# Editing a minibinder against immunity protein Imm1

The target is Imm1 from Saccharothrix: MHGLLIYYFSGDNRADEPVTVDSEVALDDVLSEILANPQPHPTVVYAEIRPTIGLPGLPDHQLKFDLDTQHHVGAVHLFGPKDFLEAGVTSGADDTTAWIALPRQTDTWVPSDVTLYIDRDTEFPKEATLQLSLLRELLHEFMRTGKRPICVG

The starting binder is: SLSKKNKKEIKEVVKKVREEAKKEGFTKLKYFITKPQDGYLVEILVYNDKGKNAFKTKYFKEKKD

Here is the predicted structure of the unmutated complex.
């Protein structure tokens, strides 16, 4: 099974290297640790199934997510090749593009005191707020496919 | 502010990424340093002539001089 490389911050910090998860249980365990340890910055994720550039290889994408543990919500930003639906490395074809995941249902109320960050200077728009269960589903799909998740818009 | 030890290790990683990326035609580089509670997250982006990106992330524990 291809896995995820996850960069996050915790009180038991293993921060010299990213945490590698290669199973659904391992991913859920990392998510539980992140939920138990409020993050000072968004979590950075790379999918191992995707191709790399060069040797030992640079990822061609970056997923970030932030969580609000009090309200059980989060948001996801994905940056990568325009054609995220197909695996492959295409040099010189297209610009890298950004995507912010949106819930497919647009009638979800979001508390006004929820703020989620793409980075320390940039906030997610409020309409990008996802319920935690959907964000978990998104990350599991991303681990399996290395593609833009279809469970969100 | 960063210690001399942390500055040195960050410069080393940036240099290595720059050299590897250049071999693949990615000649432009930007990097960002974020200081979490007990260390530094370094995010490196490299670009080719057509605007395609590649990425590297590395975390460093805070070190004293």
């Amino acid at each position: 099974m291809h896995g995820l490389l996850i960069y996050y911050f915790s009180g038991d910090n293993r921060a010299d290297e990213p945490v590698t998860v290669d199973s659904e249980v391992a991913l859920d365990d990392v998510l539980s640790e992140i939920l138990a340890n409020p993050q000072p910055h968004p979590t950075v994720v790379y999918a191992e199934i995707r191709p790399t550039i060069g040797l030992p290889g640079l990822p061609d994408h970056q997923l970030k997510f932030d969580l609000d543990t009090q309200h059980h919500v989060g948001a996801v930003h994905l940056f990568g090749p325009k054609d995220f639906l197909e695996a492959g490395v295409t040099s010189g074809a297209d610009d890298t593009t950004a995507w912010i995941a949106l819930p497919r249902q647009t009638d979800t109320w979001v508390p006004s005191d929820v703020t989620l960050y793409i980075d320390r200077d940039t906030e997610f728009p409020k309409e990008a707020t996802l319920q935690l269960s959907l964000l978990r589903e998104l990350l599991h799909e991303f681990m399996r496919t290395g593609k833009r998740p279809i469970c969100v818009g | 502010s960063l210690s001399k030890k942390n500055k040195k290790e960050i410069k080393e990683v940036v240099k290595k990424v720059r050299e590897e990326a250049k071999k693949e035609g990615f000649t432009k580089l930007k990097y960002f340093i974020t200081k979490p509670q007990d260390g530094y997250l370094v995010e490196i982006l490299v670009y080719n002539d057509k605007g395609k990106n590649a990425f590297k992330t590395k975390y460093f524990k805070e070190k004293k001089d």

All structures and outcomes here are computed predictions, not measurements.

## Glutamate 24 to leucine, alanine 54 to isoleucine, lysine 56 to proline

The binder's Glu24 rests on target Ile53 and Gly54, its Ala54 on Ile53 and Leu58, and its Lys56 on Leu58. Do these edits make it stick better?

No, predicted binding is far worse, and the starting design remains the incumbent, the best so far. No reliable complex emerges. Proline may disrupt the binder's third strand, though any of the edits could be responsible.

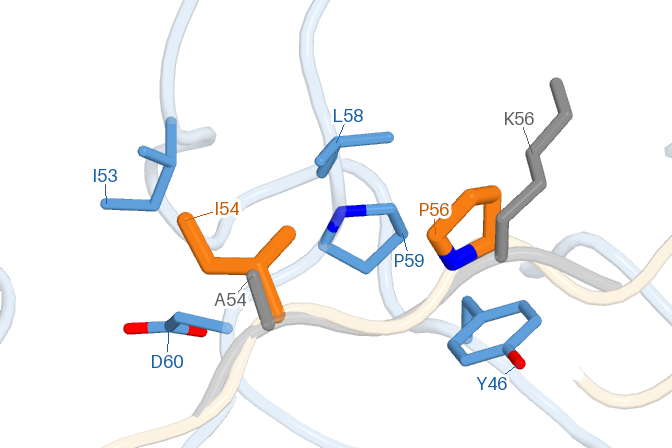
Alanine 54 to isoleucine and lysine 56 to proline are overlaid on the earlier pose (old side chains gray, new orange), with target Tyr46, Ile53 and Leu58 in blue. Each close-up shows one of several predicted models, with close polar atoms joined by dashes; the text counts only contacts that most of the models share.

## Lysine 56 to alanine, tyrosine 59 to phenylalanine

On the binder's third strand, Lys56 meets target Leu58, and Tyr59 meets target Phe9, Ala15 and Asp16. What is the expected effect of these edits?

They are expected to enhance binding, and both are kept. Ala56 only grazes the target, Phe59 lies against target Tyr7, Phe9 and Asp16, and binder Lys61 reaches Asp16. A less polar ring may suit this aromatic patch, but removing the lysine could also matter.

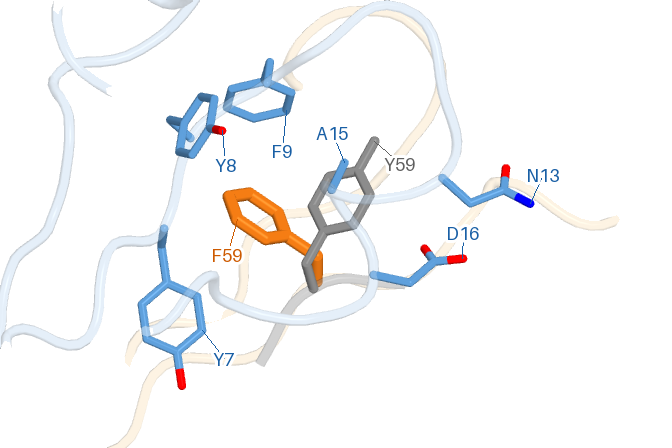
Tyrosine 59 to phenylalanine is shown with target Tyr7, Phe9 and Asp16.

## Threonine 34 to phenylalanine, lysine 58 to tyrosine

The incumbent's first-strand Thr34 touches target Arg120, while its third-strand Lys58 brushes Tyr7. How does this mutant compare?

It is predicted to bind more tightly and becomes the incumbent. Phe34 adds target Pro40 and His41, while Tyr58 stays peripheral, and binder Val17 and Lys61 lose contacts. The broader surface of Phe34 is a plausible cause, though it is not tested alone.

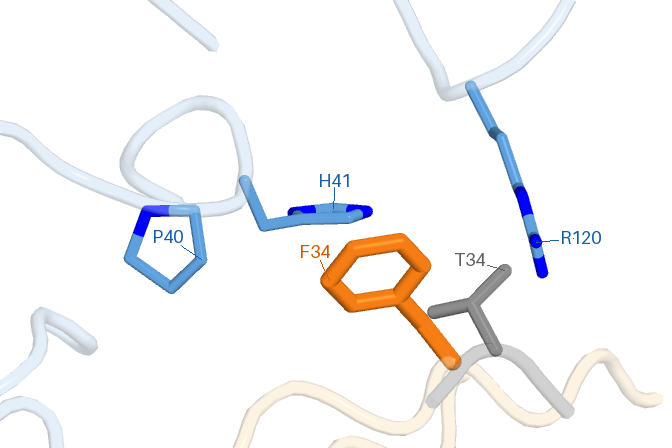
Threonine 34 to phenylalanine is shown with target Pro40, His41 and Arg120.

## Phenylalanine 55 to tyrosine, phenylalanine 59 to tyrosine, phenylalanine 60 to valine

On the binder's third strand, Phe55 nestles among target Tyr46, Asp60, His61, Gln62 and Phe79. Phe59 covers target Tyr7 to Phe9 and Ala15 to Glu17, and Phe60 skims Ala15. Do these edits hurt or help?

They hurt predicted binding greatly and are dropped. Tyr55 keeps the same neighbors, Tyr59 hydrogen-bonds to the backbone of target Tyr8, Val60 makes no lasting contact, and binder Phe34 loses target Pro40. These shifts hardly explain the loss, though burying a hydroxyl at position 55 may be costly.

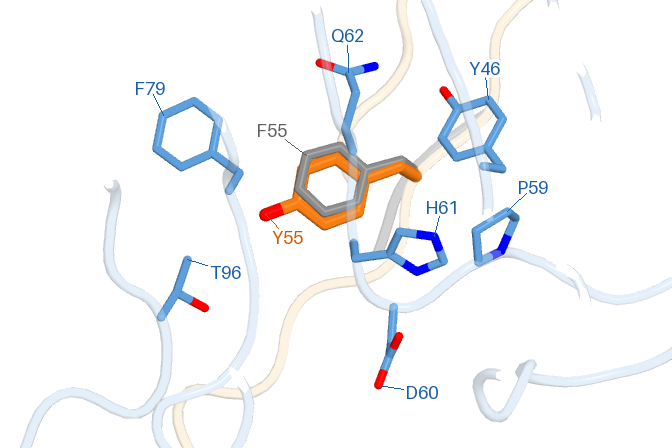
Phenylalanine 55 to tyrosine is shown with target Tyr46, Gln62 and Phe79.

## Glutamate 20 to isoleucine, phenylalanine 55 to leucine

The binder's helical Glu20 leans on target Leu55, while its Phe55 fills the pocket between target Tyr46 and Phe79. Does this mutant stick better?

No, computed binding is worse, so the incumbent stays. Ile20 meets target Gly57 and Leu58. The new leucine retains only target Gln62 and Phe79, and backbone hydrogen bonds to target Pro59 and Tyr7 disappear. Leucine probably underfills the pocket, although the helix edit may contribute.

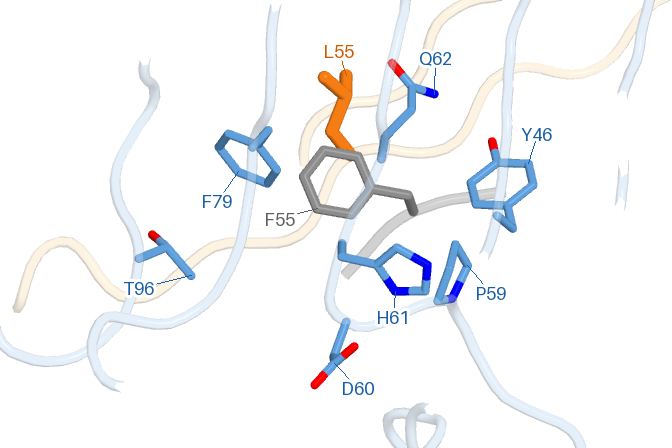
Phenylalanine 55 to leucine is shown with target Tyr46, Gln62 and Phe79.

## Phenylalanine 34 to valine, alanine 54 to proline, tyrosine 58 to asparagine

The binder's Phe34 covers target Pro40, His41 and Arg120, its Ala54 meets Ile53 and Leu58, and its Tyr58 grazes Tyr7. What effect should we expect?

Binding is expected to diminish sharply, and nothing is kept. The mutant has no dependable placement. Proline lacks the backbone hydrogen used in strand pairing and valine covers less than phenylalanine, so several causes are possible.

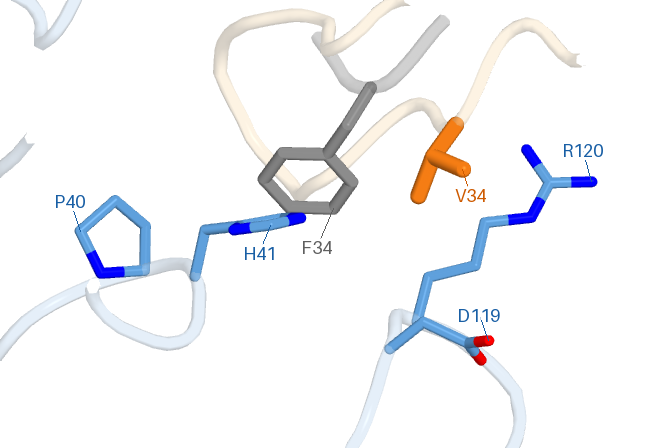
Phenylalanine 34 to valine is shown with target Pro40, His41 and Arg120.

## Asparagine 53 to methionine

The binder's third-strand Asn53 touches target Thr96 and makes a backbone hydrogen bond to it. How does this mutant compare with the incumbent?

It is predicted to bind more tightly, and the edit is carried forward. Met53 preserves the Thr96 interactions and reaches target Phe79. Its flexible, nonpolar side chain probably extends the hydrophobic cluster around binder Phe55.

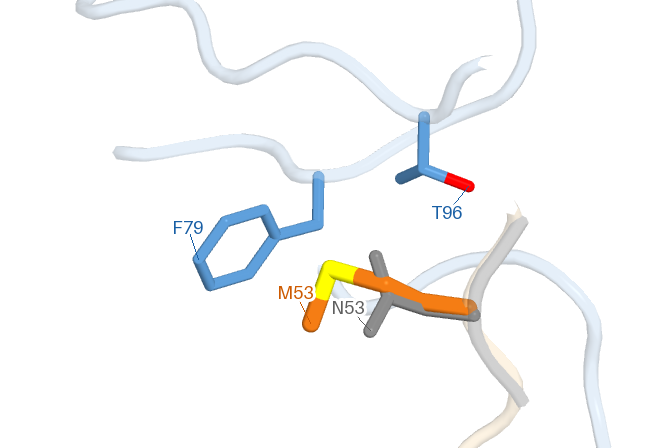
Asparagine 53 to methionine is shown with target Phe79 and Thr96.

## Alanine 21 to glutamine, phenylalanine 55 to leucine

The binder's helical Ala21 just reaches target Leu58, and its Phe55 occupies the pocket beside target Tyr46. Does this pair of edits hurt or help?

It hurts modelled binding severely and is discarded. No convincing complex forms. Losing the ring is again a suspect, and glutamine may also crowd the space where alanine fits.

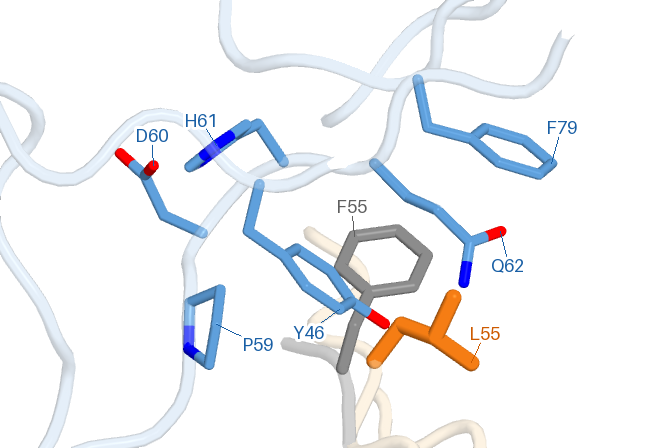
Phenylalanine 55 to leucine is overlaid on the earlier pose, with target Tyr46, Gln62 and Phe79.

## Phenylalanine 26 to tyrosine, aspartate 38 to glutamine, lysine 50 to aspartate

In the binder's loops, Phe26 touches target Ile53, Asp38 pairs backbones with target Ala15, and Lys50 brushes target Asp94 and Asp95. Do these edits improve its grip?

No, predicted binding stays roughly where it was, and the incumbent stands. Tyr26 keeps Ile53, and Asp50 skims Asp95. Binder Gln37 and Gln38 gain backbone hydrogen bonds to target Asn13, Gln38 meets target Arg14, and binder Pro36 trades target Pro40 for Asn13. Added contacts need not mean a net gain.

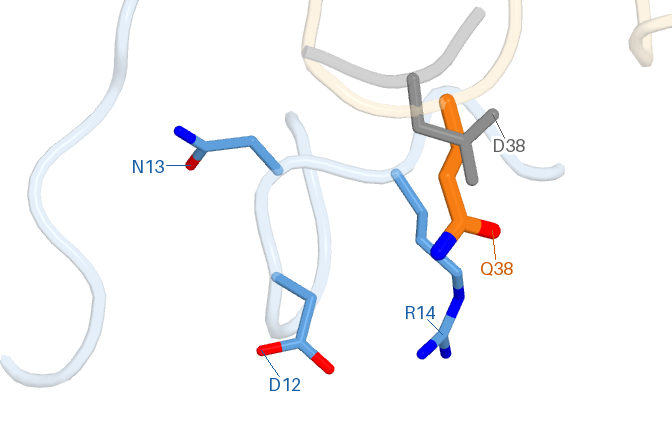
Aspartate 38 to glutamine is shown with target Asp12, Asn13 and Arg14.

## Phenylalanine 26 to tyrosine

The binder's loop residue Phe26 rests on target Ile53. What is the expected effect of this edit alone?

It is expected to have essentially no effect and is not adopted. Tyr26 makes the same contact, suggesting that the ring does the work and the hydroxyl adds little.

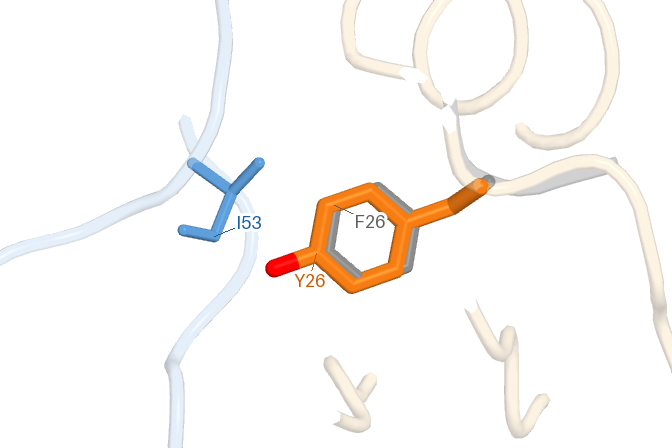
Phenylalanine 26 to tyrosine is shown with target Ile53.

## Valine 17 to alanine, tyrosine 40 to arginine, phenylalanine 55 to methionine

The binder's helical Val17 touches target Leu58, its second-strand Tyr40 grazes Ala15, and its Phe55 sits between Tyr46 and Phe79. How does this mutant bind by comparison?

It is predicted to bind far more weakly and is set aside. No trustworthy arrangement emerges. Each edit removes nonpolar bulk or an aromatic ring, so both the interface and the binder's fold may suffer.

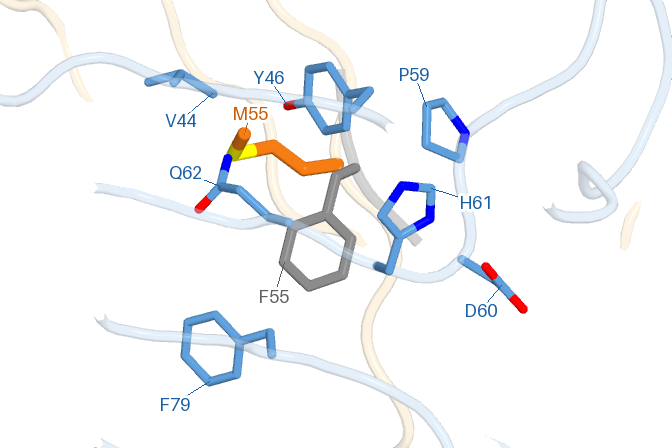
Phenylalanine 55 to methionine is overlaid on the earlier pose, with target Tyr46, His61 and Phe79.

## Glutamate 43 to valine

The binder's second-strand Glu43 forms a salt bridge with target Lys64 and a hydrogen bond with target His41. Does valine hurt or help?

It hurts predicted binding badly, so glutamate stays. The mutant cannot be placed with confidence. Short, nonpolar valine can supply neither interaction, which probably leaves these polar target groups without a partner.

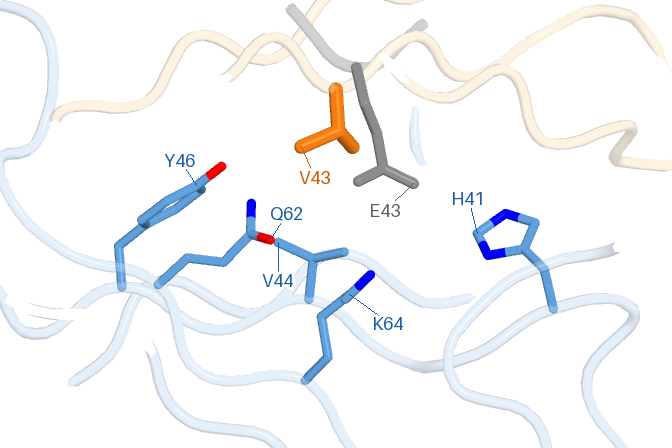
Glutamate 43 to valine is shown with target His41, Gln62 and Lys64.

## Tyrosine 40 to glutamate

The binder's second-strand Tyr40 makes only glancing contact with target Ala15. Does glutamate make the binder stick better?

No, computed binding is far worse, and tyrosine stays. No reliable complex is found, which so faint a contact does not explain. The ring may support the binder's own fold, consistent with the poor result for the mutant carrying arginine here.

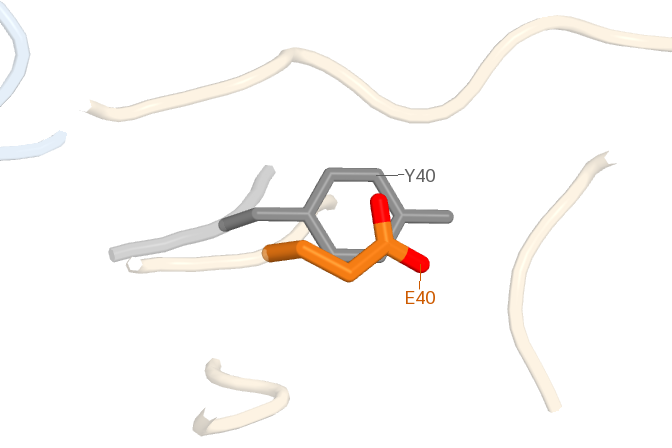
Tyrosine 40 to glutamate is shown, with no target residue near enough to draw.

## Glutamate 20 to aspartate, alanine 56 to arginine, lysine 61 to arginine

The binder's Glu20 skims target Leu55 and Pro56, its Ala56 skims Tyr46 and Leu58, and its loop residue Lys61 lies near the similarly charged Arg14. What effect is expected?

Binding is expected to diminish greatly, and the incumbent holds. Asp20 meets target Pro56, and Arg61 still faces Arg14. Arg56 touches target Leu58 and hydrogen-bonds to the Gly57 backbone, but binder Gly51 and Met53 lose their backbone bonds to target Thr96. The bulkier Arg56 may displace the strand, though its role is not isolated.

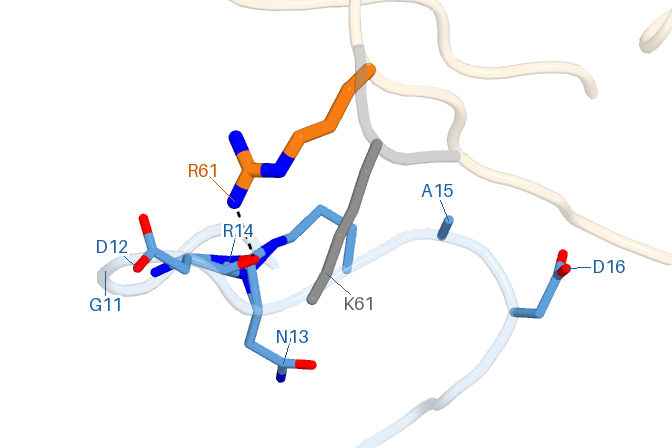
Lysine 61 to arginine is shown with target Arg14, Ala15 and Asp16.

## Phenylalanine 55 to tyrosine

The binder's Phe55 lies among target Tyr46, Asp60, His61, Gln62 and Phe79. How does a mutant with just an added hydroxyl compare?

It is predicted to bind far more weakly, so phenylalanine remains. No dependable binding arrangement appears. The pocket probably lacks room or a hydrogen-bond partner for the hydroxyl, which could also account for the earlier mutant containing Tyr55.

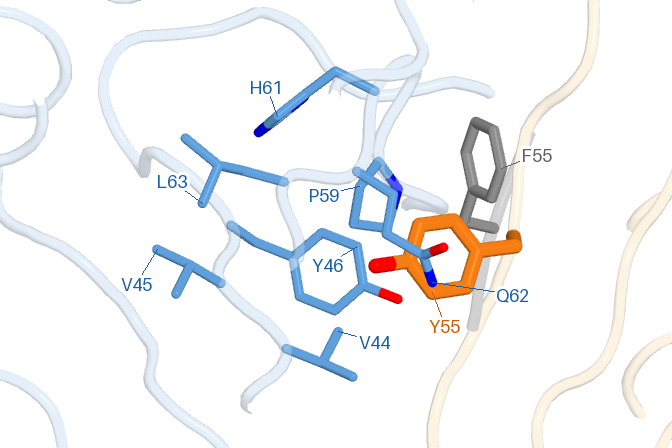
Phenylalanine 55 to tyrosine is overlaid on the earlier pose, with target Tyr46, His61 and Gln62.

## Phenylalanine 26 to tyrosine, aspartate 38 to glutamate, leucine 41 to methionine

The binder's Phe26 touches target Ile53, its Asp38 pairs backbones with Ala15, and its second-strand Leu41 rests on His41. Do these edits hurt or help?

They help predicted binding, and all are kept. Met41 adds target Phe9 and Val44, while Tyr26 stays on Ile53. Binder Gln37 and Glu38 bond to the backbone of target Asn13, and Glu38 meets target Arg14. Tyr26 alone is neutral, and similar loop contacts appear in the neutral Gln38 mutant. That points toward Met41, but Glu38 or the combination could be responsible.

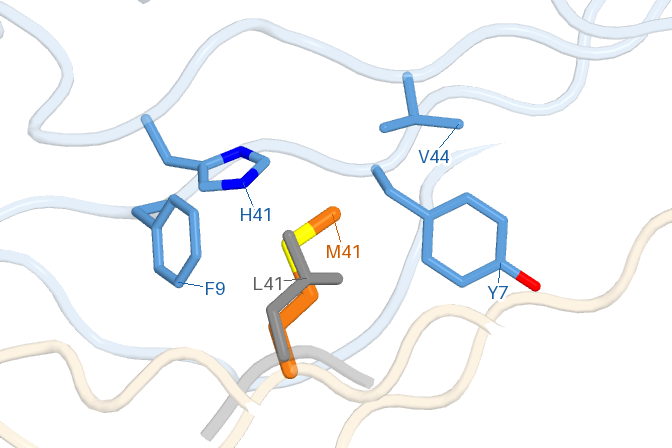
Leucine 41 to methionine is shown with target Phe9, His41 and Val44.

## Glutamine 37 to lysine, tyrosine 58 to valine, lysine 61 to asparagine

The binder's loop residue Gln37 touches target Asn13 and pairs with its backbone, while Tyr58 and Lys61 graze target Tyr7 and Glu17 respectively. Does this mutant stick better?

No, modelled binding is far worse, and the edits are dropped. Lys37 and Val58 make no persistent contact, Asn61 skims target Ala15 and Asp16, and the binder's loop releases Asn13. That may not explain the whole loss, since earlier incumbents manage without those bonds.

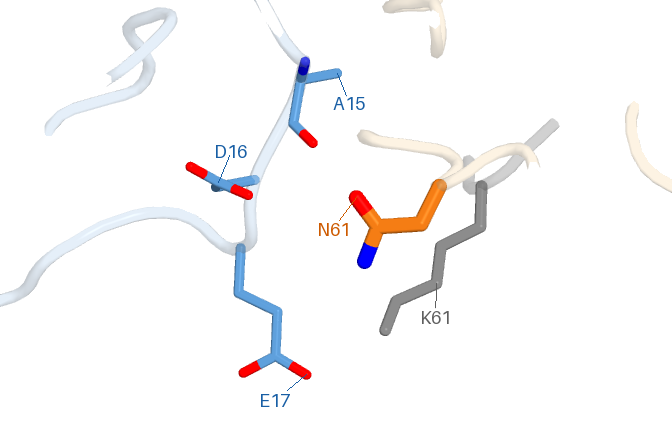
Lysine 61 to asparagine is shown with target Ala15, Asp16 and Glu17.

## What Imm1 wants from a binder

The best design carries Tyr26, Phe34, Glu38, Met41, Met53, Ala56, Tyr58 and Phe59. It is predicted to bind far better than the start, with a confidently modelled interface.

Its sequence is: SLSKKNKKEIKEVVKKVREEAKKEGYTKLKYFIFKPQEGYMVEILVYNDKGKMAFATYFFKEKKD

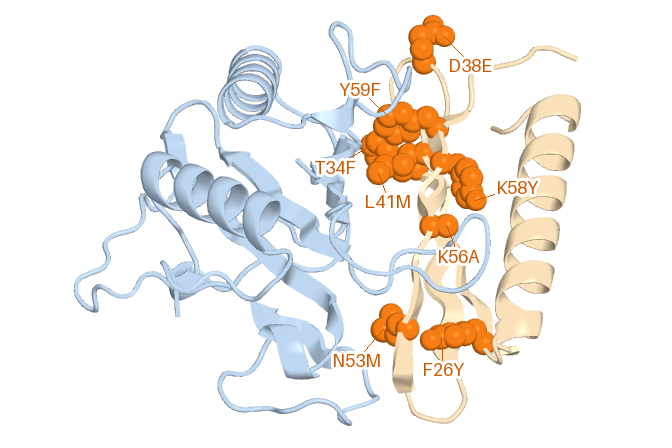
The final complex shows the target in pale blue, the binder in pale orange and the changed side chains as orange spheres.

The predictions favor an interface carried by the binder's third strand, with backbone hydrogen bonds from Gly51 and Met53 to target Thr96, Phe55 to target Pro59, and Thr57 to target Tyr7. They favor phenylalanine at binder position 55, a long nonpolar side chain at 53 reaching target Phe79, and glutamate at 43 facing target Lys64 and His41.

Less certainly, because these edits come in groups, they favor phenylalanine at binder positions 34 and 59 and methionine at 41, all around target Phe9, and a small residue at 56. Either phenylalanine or tyrosine serves at 26.

They disfavor adding a hydroxyl to binder Phe55, making Glu43 nonpolar, or putting a charge in place of Tyr40, however peripheral it looks. Mutants that remove the ring at 55 or put proline in the third strand also fare poorly in the predictions, so those changes are best avoided too.